Antibody Fv designs against a Peribacillus DUF2624 domain-containing protein

A glutamine on one of the target's helices sits where the antibody's two chains meet, within reach of loops from both. To one side lies a largely hydrophobic patch facing the heavy chain. To the other, an aspartate, an arginine and a short loop face the light chain.

Target sequence: MKLFETIINMKINRMSTDELLSIGGQYGIQISRQQGNQIVQLLRGKNINIFNESERNKLLAQIAQICNPTTAKQVESIFKQLTNT

Starting Fv: VH: DVQLQESGPSLVKPSQTLSLTCSVTGDTFPLDARSWIRKFPGNRLEYMGFVRYKGKTNYNPSLKSRISITRDTSKNQYYLDLNSVTTEDTATYYCANSGYKYWGQGTLVTVSA VL: DIVLTQSPATLSVTPGNSVSLSCRASQSVNEYLHWYQQKSHESPRLLIKYADDRASGIPSRFSGSGSGTDFTLSINSVETEDFGMYFCQQLYSKPYTFGGGTKLEIK

Predicted structure:
Amino acid sequence: MKLFETIINMKINRMSTDELLSIGGQYGIQISRQQGNQIVQLLRGKNINIFNESERNKLLAQIAQICNPTTAKQVESIFKQLTNT
Amino acid sequence: DVQLQESGPSLVKPSQTLSLTCSVTGDTFPLDARSWIRKFPGNRLEYMGFVRYKGKTNYNPSLKSRISITRDTSKNQYYLDLNSVTTEDTATYYCANSGYKYWGQGTLVTVSA
Amino acid sequence: DIVLTQSPATLSVTPGNSVSLSCRASQSVNEYLHWYQQKSHESPRLLIKYADDRASGIPSRFSGSGSGTDFTLSINSVETEDFGMYFCQQLYSKPYTFGGGTKLEIK
Repeated sequence: MKLFETIINMKINRMSTDELLSIGGQYGIQISRQQGNQIVQLLRGKNINIFNESERNKLLAQIAQICNPTTAKQVESIFKQLTNT
Repeated sequence: DVQLQESGPSLVKPSQTLSLTCSVTGDTFPLDARSWIRKFPGNRLEYMGFVRYKGKTNYNPSLKSRISITRDTSKNQYYLDLNSVTTEDTATYYCANSGYKYWGQGTLVTVSA
Repeated sequence: DIVLTQSPATLSVTPGNSVSLSCRASQSVNEYLHWYQQKSHESPRLLIKYADDRASGIPSRFSGSGSGTDFTLSINSVETEDFGMYFCQQLYSKPYTFGGGTKLEIK
């Protein structure tokens, strides 16, 4: 796994609710604090590899359930923009 | 551990471009944006805009395209250019992270003939 | 632009008493509202994030409440180091506007 991918995975797996809401807002996504808390609990301590397609798709499906499918598509688009994938 | 520091001239003449630098140490998180905020005499705060890691910007419409915010990723520096300044642009200028937890110390810029 | 109206403009208080500061938004910002303290010659200090979440290192005498359009910053048992300016900021809709501020001064 490339060094920058390790850094991104570490941050994603340790992201606070505040960081999640702030980053979402930069990209035009406004979720509730409750939704943000639920998403952070999916990530914290799970060692998710967001660059693994299967793990990423599972996470996106869970985000769609917590929020909605449109939000999950926006999150996927942001991931692709930030990682050039 | 994150530290931000504004630098640039303290005096700018009307019609010139105000140019400031925000230097960042201790955090290279690529998802975090850097914002510029100013405080006018009389204690009014104004959001000016931000730039994201990939260079995309958001500007306060009140600045009517006089503003440009850019970055140099190799230096971890962020730049504010405000064109065609008037005395109404006299303010203390701050840079901050996207969560607004970390702010620079601010730099006073006076626009005067 | 979302306008944030803070009241009162100035609030005089004797140390040891409690106060409440108001921030009212021109339209709903959900919970996307921060509170700041700014003392003379200092940078803004984040006190409360997202309406009610006290920032790290902020004394427990500070608390926030509200959602939508009406928000309150409460300071229990005001201390002499608490006087200064207090600002709210919404982060729901760009541009991320600030309120006009409340000056807290010691009586």

All structures here are computed, and the effect of each substitution is inferred from prediction, not measured. Numbering is sequential along each chain, and residues with no chain label belong to the target. Each candidate is made from and compared with the parent sequence, the best design so far.

Candidate 1. Here is the prediction for light-chain Y50N: binding is sharply down. In the parent sequence, this CDR-L2 tyrosine rests against L21, hydrogen-bonds to the S22 backbone and bonds to R33 through its own backbone. With asparagine, no reliable binding arrangement emerges. The shorter side chain probably cannot both cover the leucine and reach S22.

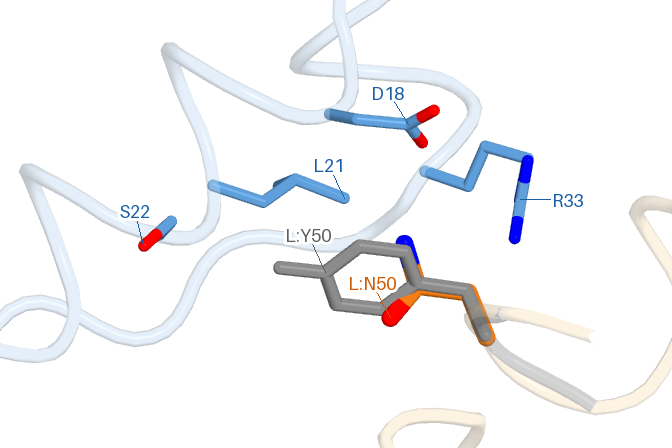
Light-chain Y50N, laid onto the parent's pose near D18, L21, S22 and R33, with the old side chain gray, the new one orange and target residues blue. Each close-up shows one of several predicted models, with close polar atoms joined by dashes; only those that persist from model to model count as bonds in the text.

Candidate 2. Light-chain Y50E is a large predicted loss for binding. The tyrosine's contacts with L21, S22 and R33 again give way to an uncertain placement. Glutamate adds negative charge near D18, but neutral asparagine fares badly too, so the missing aromatic side chain is the likelier common cause.

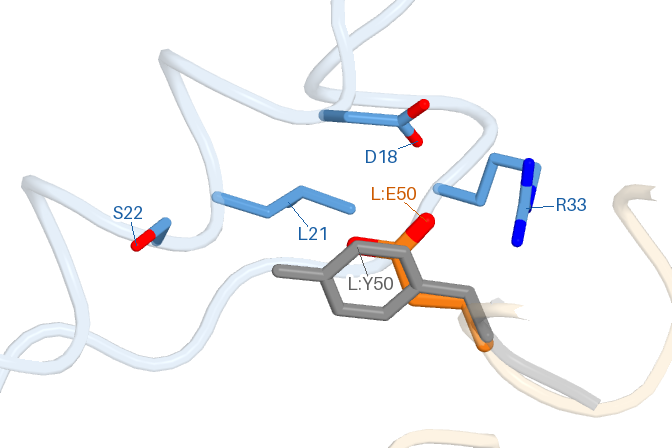
Light-chain Y50E, laid onto the parent's pose near D18, L21, S22 and R33.

Candidate 3. Heavy-chain F50N + light-chain Y32L is classed as strongly affinity-reducing in the prediction. The CDR-H2 phenylalanine only grazes Q26, whereas the CDR-L1 tyrosine lies against Q30 and hydrogen-bonds to the I31 backbone. The variant has no dependable docking. Leucine cannot make that hydrogen bond, a plausible cost, but the two substitutions are not separated.

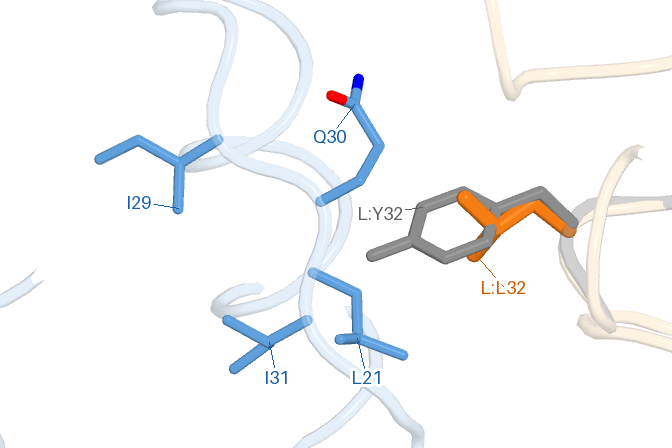
Light-chain Y32L, laid onto the parent's pose near L21, I29, Q30 and I31.

Candidate 4. Calculations indicate that heavy-chain K54I strongly disfavors complex formation. The CDR-H2 lysine leans on L82, and with isoleucine the complex cannot be placed with any certainty. A hydrophobic side chain would seem to suit a leucine neighbor, so the contacts do not explain the result.

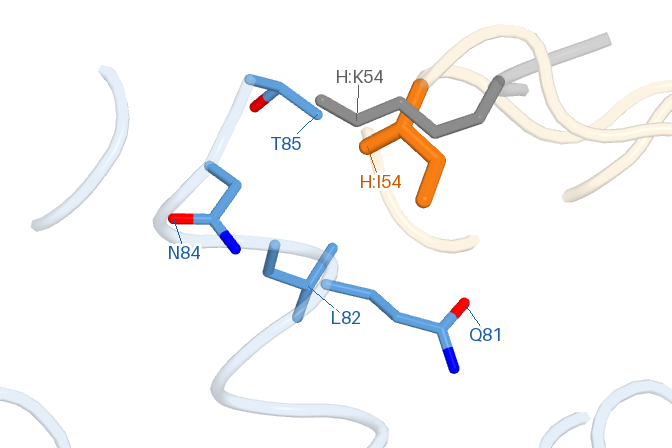
Heavy-chain K54I beside Q81, L82, N84 and T85.

Candidate 5. It would seem that light-chain K94L + Y96W leaves predicted affinity about where it was. In CDR-L3, leucine gives up the lysine's contact and backbone hydrogen bond with Q26. Tryptophan replaces the tyrosine's hydrogen bond to the G25 backbone with packing against that residue, and light-chain E31 gains a salt bridge to R33. The gains may offset the losses, or these bonds may matter little. The parent sequence stays.

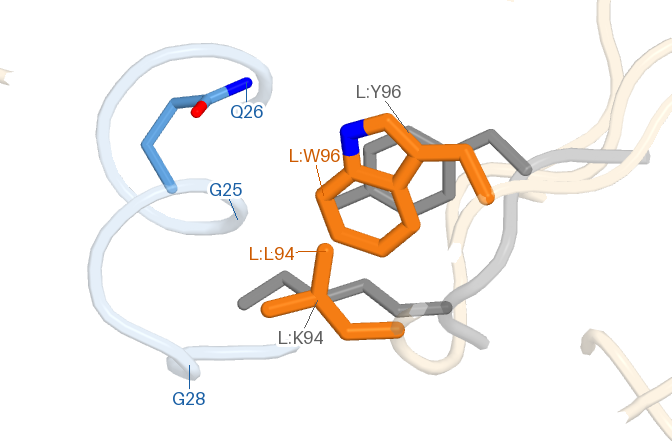
Light-chain K94L + Y96W beside G25, Q26 and G28.

Candidate 6. The call for light-chain Y92W + K94L is that predicted binding is far up. Tryptophan keeps the tyrosine's packing and backbone hydrogen bond with Q30, while leucine leaves Q26 and only brushes G25. Heavy-chain A33 now meets Q26, light-chain Y32 shifts its packing from Q30 to I31, and the salt bridge from light-chain E31 to R33 forms. Both light-chain K94L and that bridge appear in the neutral candidate 5, which points toward the broader tryptophan ring, though it is not tested alone. Both substitutions are carried forward.

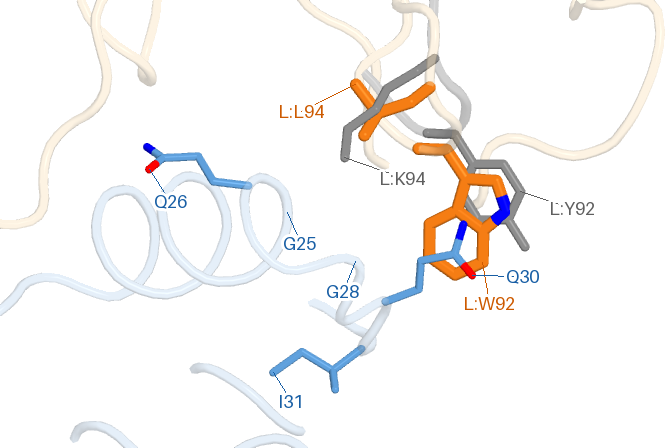
Light-chain Y92W + K94L beside G25, Q26, G28, Q30 and I31.

Candidate 7. Heavy-chain K54V is a predicted loss for binding. Valine touches L82 as lysine does, and the only contact lost is a distant one, the packing of light-chain E31 against R33. The local contacts offer no clear reason for the decline, and the parent sequence stays.

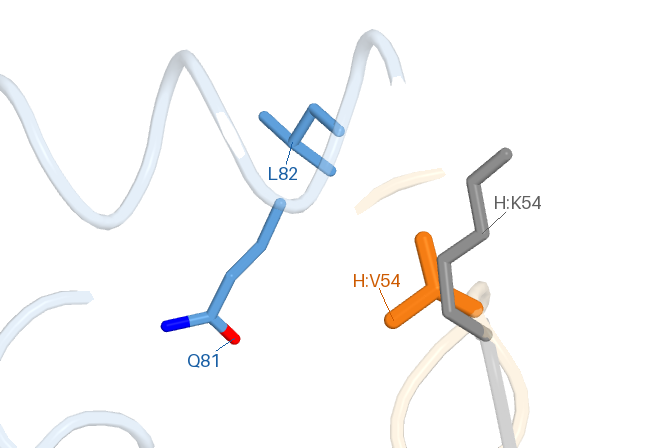
Heavy-chain K54V beside Q81 and L82.

Candidate 8. Heavy-chain F50Q + R52F falls in the strongly affinity-reducing class, as modelled. In the parent sequence, the phenylalanine lies against Q26, and the arginine hydrogen-bonds to the Q26 backbone while resting on Y27. The variant finds no trustworthy fit. A phenylalanine side chain cannot replace the arginine's hydrogen bond and glutamine offers less nonpolar surface than a ring, so either substitution could be responsible.

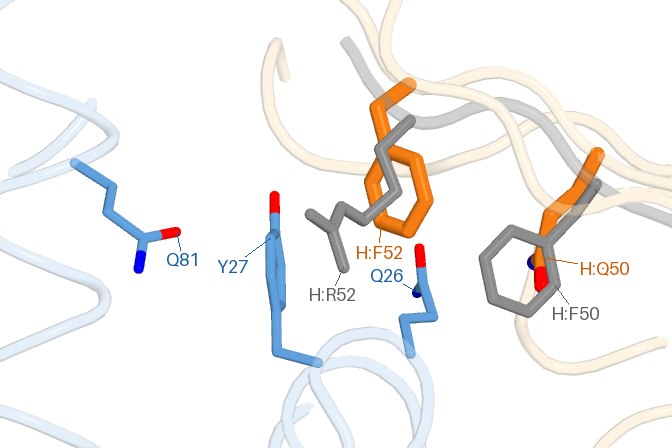
Heavy-chain F50Q + R52F beside Q26, Y27 and Q81.

Candidate 9. Calculations indicate that heavy-chain S98G favors complex formation. The CDR-H3 serine touches and hydrogen-bonds to Q26, and glycine bonds to it through the backbone instead. Heavy-chain D32 gains a hydrogen bond to Q26 and heavy-chain L31 a backbone bond to Y27, although light-chain Y32 loses its packing with I31. Removing the side chain may give Q26 room to settle against CDR-H1. The glycine is carried forward.

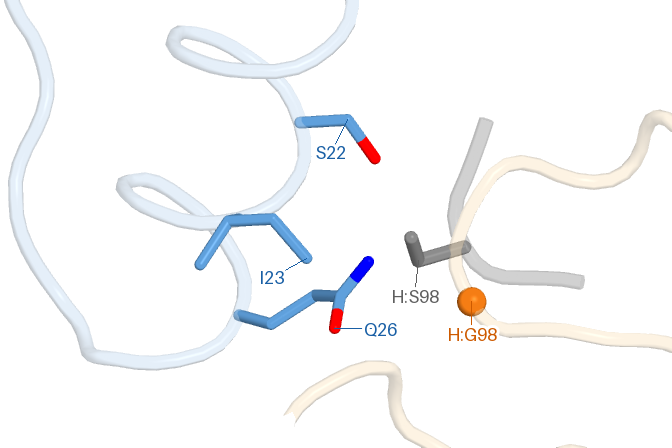
Heavy-chain S98G beside S22, I23 and Q26.

Candidate 10. Heavy-chain L31D + R52F appears to leave predicted affinity far lower. The CDR-H1 leucine contacts I8 and L82 and bonds to Y27 through its backbone, whereas aspartate only skims I23 and Q26. Phenylalanine lies against Q26 and Y27 but lacks the arginine's hydrogen bond. Heavy-chain D32 and A33 also lose their bonds to Q26, and heavy-chain F29 leaves I23. A carboxylate is probably ill suited to this hydrophobic patch, but heavy-chain R52F is also in candidate 8 and may share the blame.

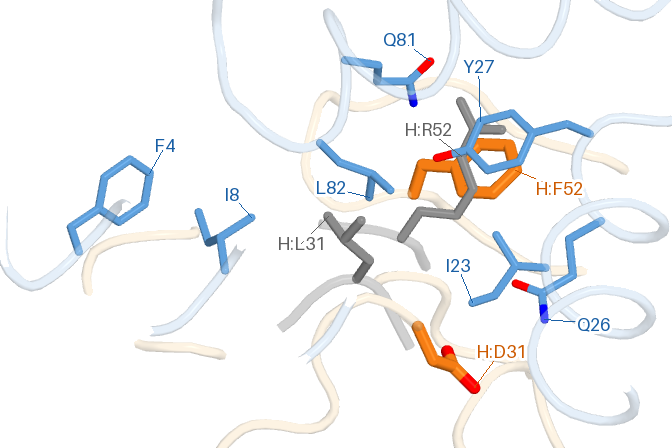
Heavy-chain L31D + R52F near I8, I23, Q26, Y27 and L82.

Candidate 11. Here is the prediction for heavy-chain K54V + light-chain P95H + Y96W: binding is roughly flat. Valine still touches L82 but lacks the hydrogen bond that lysine now makes to its backbone. Neither proline nor histidine engages the target consistently, while tryptophan turns the tyrosine's faint contact with Q26 into packing. Light-chain Y32 regains its I31 packing, and the backbone bonds from heavy-chain L31 to Y27 and heavy-chain G98 to Q26 disappear. These shifts may cancel out, and nothing is kept.

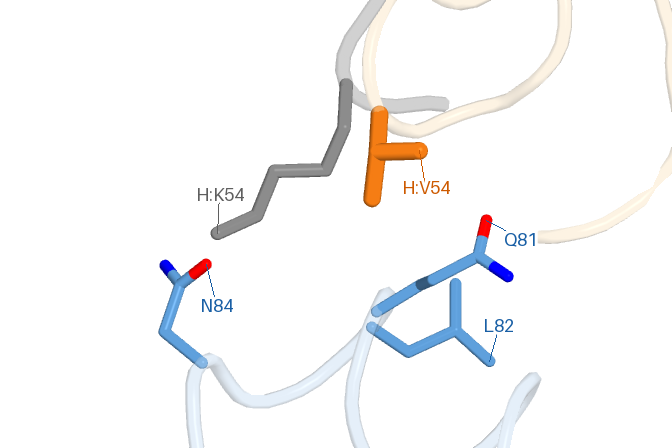
Heavy-chain K54V beside Q81, L82 and N84.

Candidate 12. Heavy-chain P30I + K54V is a predicted gain for binding. The CDR-H1 proline touches only I7, whereas isoleucine reaches F4, I7 and I8. Valine gives up the hydrogen bond to L82 but contacts both L82 and T85. Heavy-chain D27 and L31 pick up K11, the former by a salt bridge, while heavy-chain F29 leaves K11 and I23 and the backbone bond from heavy-chain L31 to Y27 goes. Because valine alone is unfavorable in an earlier parent, fuller coverage of the hydrophobic patch by isoleucine is the likelier cause, though it is not isolated. Both are carried forward.

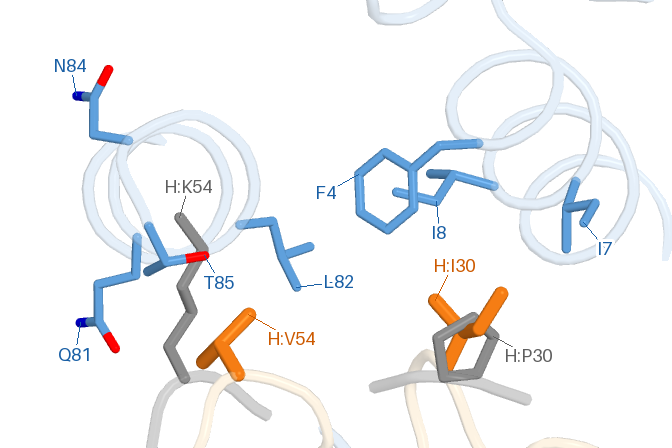
Heavy-chain P30I + K54V near F4, I7, I8, L82 and T85.

Candidate 13. The computed classification for heavy-chain Y53F + N58Y is strongly affinity-reducing. The CDR-H2 tyrosine at position 53 rests on F4, which phenylalanine hardly reaches, and position 58 has no consistent target contact before or after. Heavy-chain D27 loses its salt bridge to K11, and heavy-chain A33 its backbone bond to Q26. The loops may have shifted, but neither substitution can be singled out.

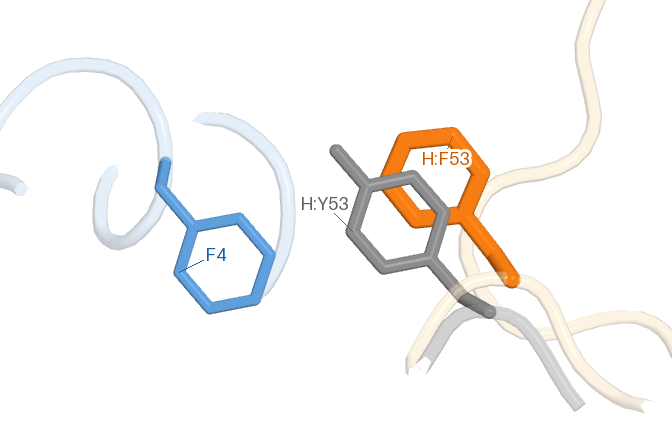
Heavy-chain Y53F beside F4.

Candidate 14. Heavy-chain R34A + Y53F + T57P is calculated to favor complex formation. This time phenylalanine extends the tyrosine's F4 contact to I8 and L82, while positions 34 and 57 remain off the target. Heavy-chain I30 trades I8 for K11, heavy-chain L31 adds I12 and heavy-chain R52 adds packing with Q26. The salt bridge to K11 is lost here too, so it seems dispensable. A ring without a hydroxyl plausibly suits this nonpolar patch, but the contrast with candidate 13 suggests that its fit depends on the accompanying substitutions. All three are carried forward.

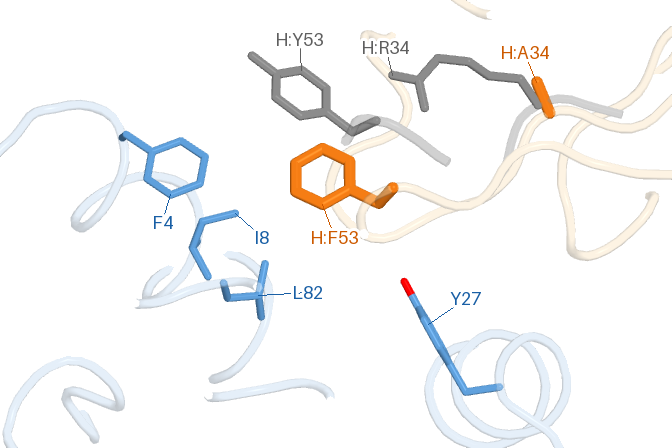
Heavy-chain R34A + Y53F near F4, I8, Y27 and L82.

Candidate 15. It would seem that heavy-chain G55S + light-chain Y32T leaves predicted affinity much lower. Serine keeps the glycine's backbone bond to Q81 and adds another hydrogen bond to it. Threonine loses the tyrosine's packing with L21 and I31 and its bond to the I31 backbone. Heavy-chain L31 and F53 leave I8, and heavy-chain G98 loses its backbone bond to S22, although the K11 salt bridge returns. As in candidate 3, losing the tyrosine is a likely cost, but the serine could also disturb CDR-H2. The parent sequence stays.

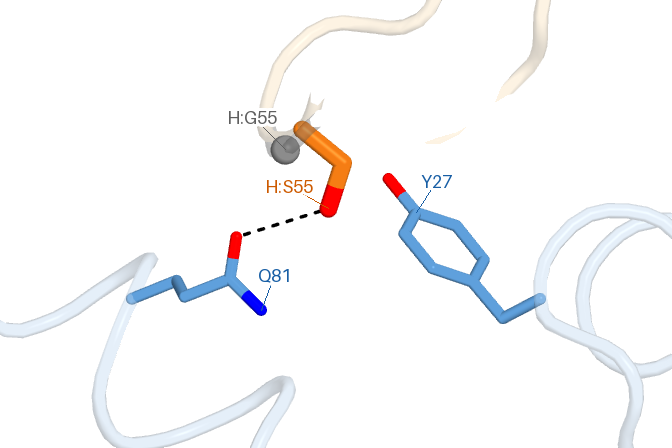
Heavy-chain G55S beside Y27 and Q81.

Candidate 14 is the best design overall, with a confidently modelled interface and predicted binding far above the start. It carries heavy-chain P30I + R34A + Y53F + K54V + T57P + S98G and light-chain Y92W + K94L.

Final Fv: VH: DVQLQESGPSLVKPSQTLSLTCSVTGDTFILDAASWIRKFPGNRLEYMGFVRFVGKPNYNPSLKSRISITRDTSKNQYYLDLNSVTTEDTATYYCANGGYKYWGQGTLVTVSA VL: DIVLTQSPATLSVTPGNSVSLSCRASQSVNEYLHWYQQKSHESPRLLIKYADDRASGIPSRFSGSGSGTDFTLSINSVETEDFGMYFCQQLWSLPYTFGGGTKLEIK

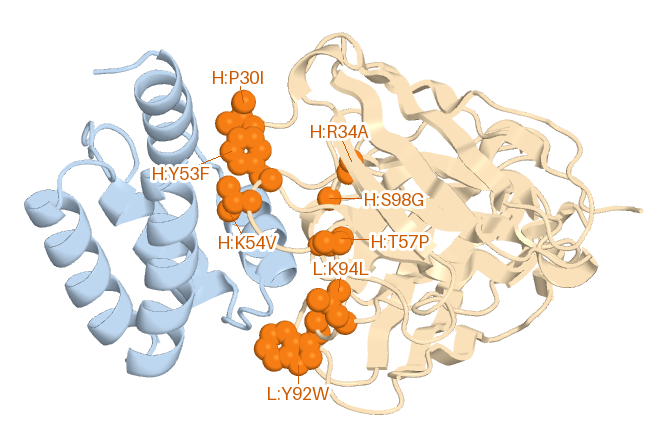
The whole final complex, with the target pale blue, the binder pale orange and side chains that differ from the start as orange spheres.

Across the patch formed by F4, I7, I8, I12 and L82, the predictions favor nonpolar side chains: heavy-chain I30, L31 and F53. Around Q26 and Y27 they favor hydrogen bonds from heavy-chain D32, R52 and the A33 backbone, with F50 of the same chain alongside. They also favor glycine at heavy-chain 98, whose backbone ends up bonded to S22. On the light-chain side they favor aromatics: Y50 against target L21 and S22, Y32 against target L21 and I31, and W92 against target Q30. Light-chain K49 pairs with target D18, and light-chain E31 and D52 with target R33, though none of these is varied.

The clearest thing to avoid is a smaller polar or acidic replacement for light-chain Y50. The predictions also argue against shrinking light-chain Y32, replacing heavy-chain F50 or R52, and putting an acid at heavy-chain 31, although that evidence comes from paired substitutions. At heavy-chain 54, isoleucine and valine are each unfavorable alone, so the valine there, like heavy-chain F53, is favored only in the company it has in the final design.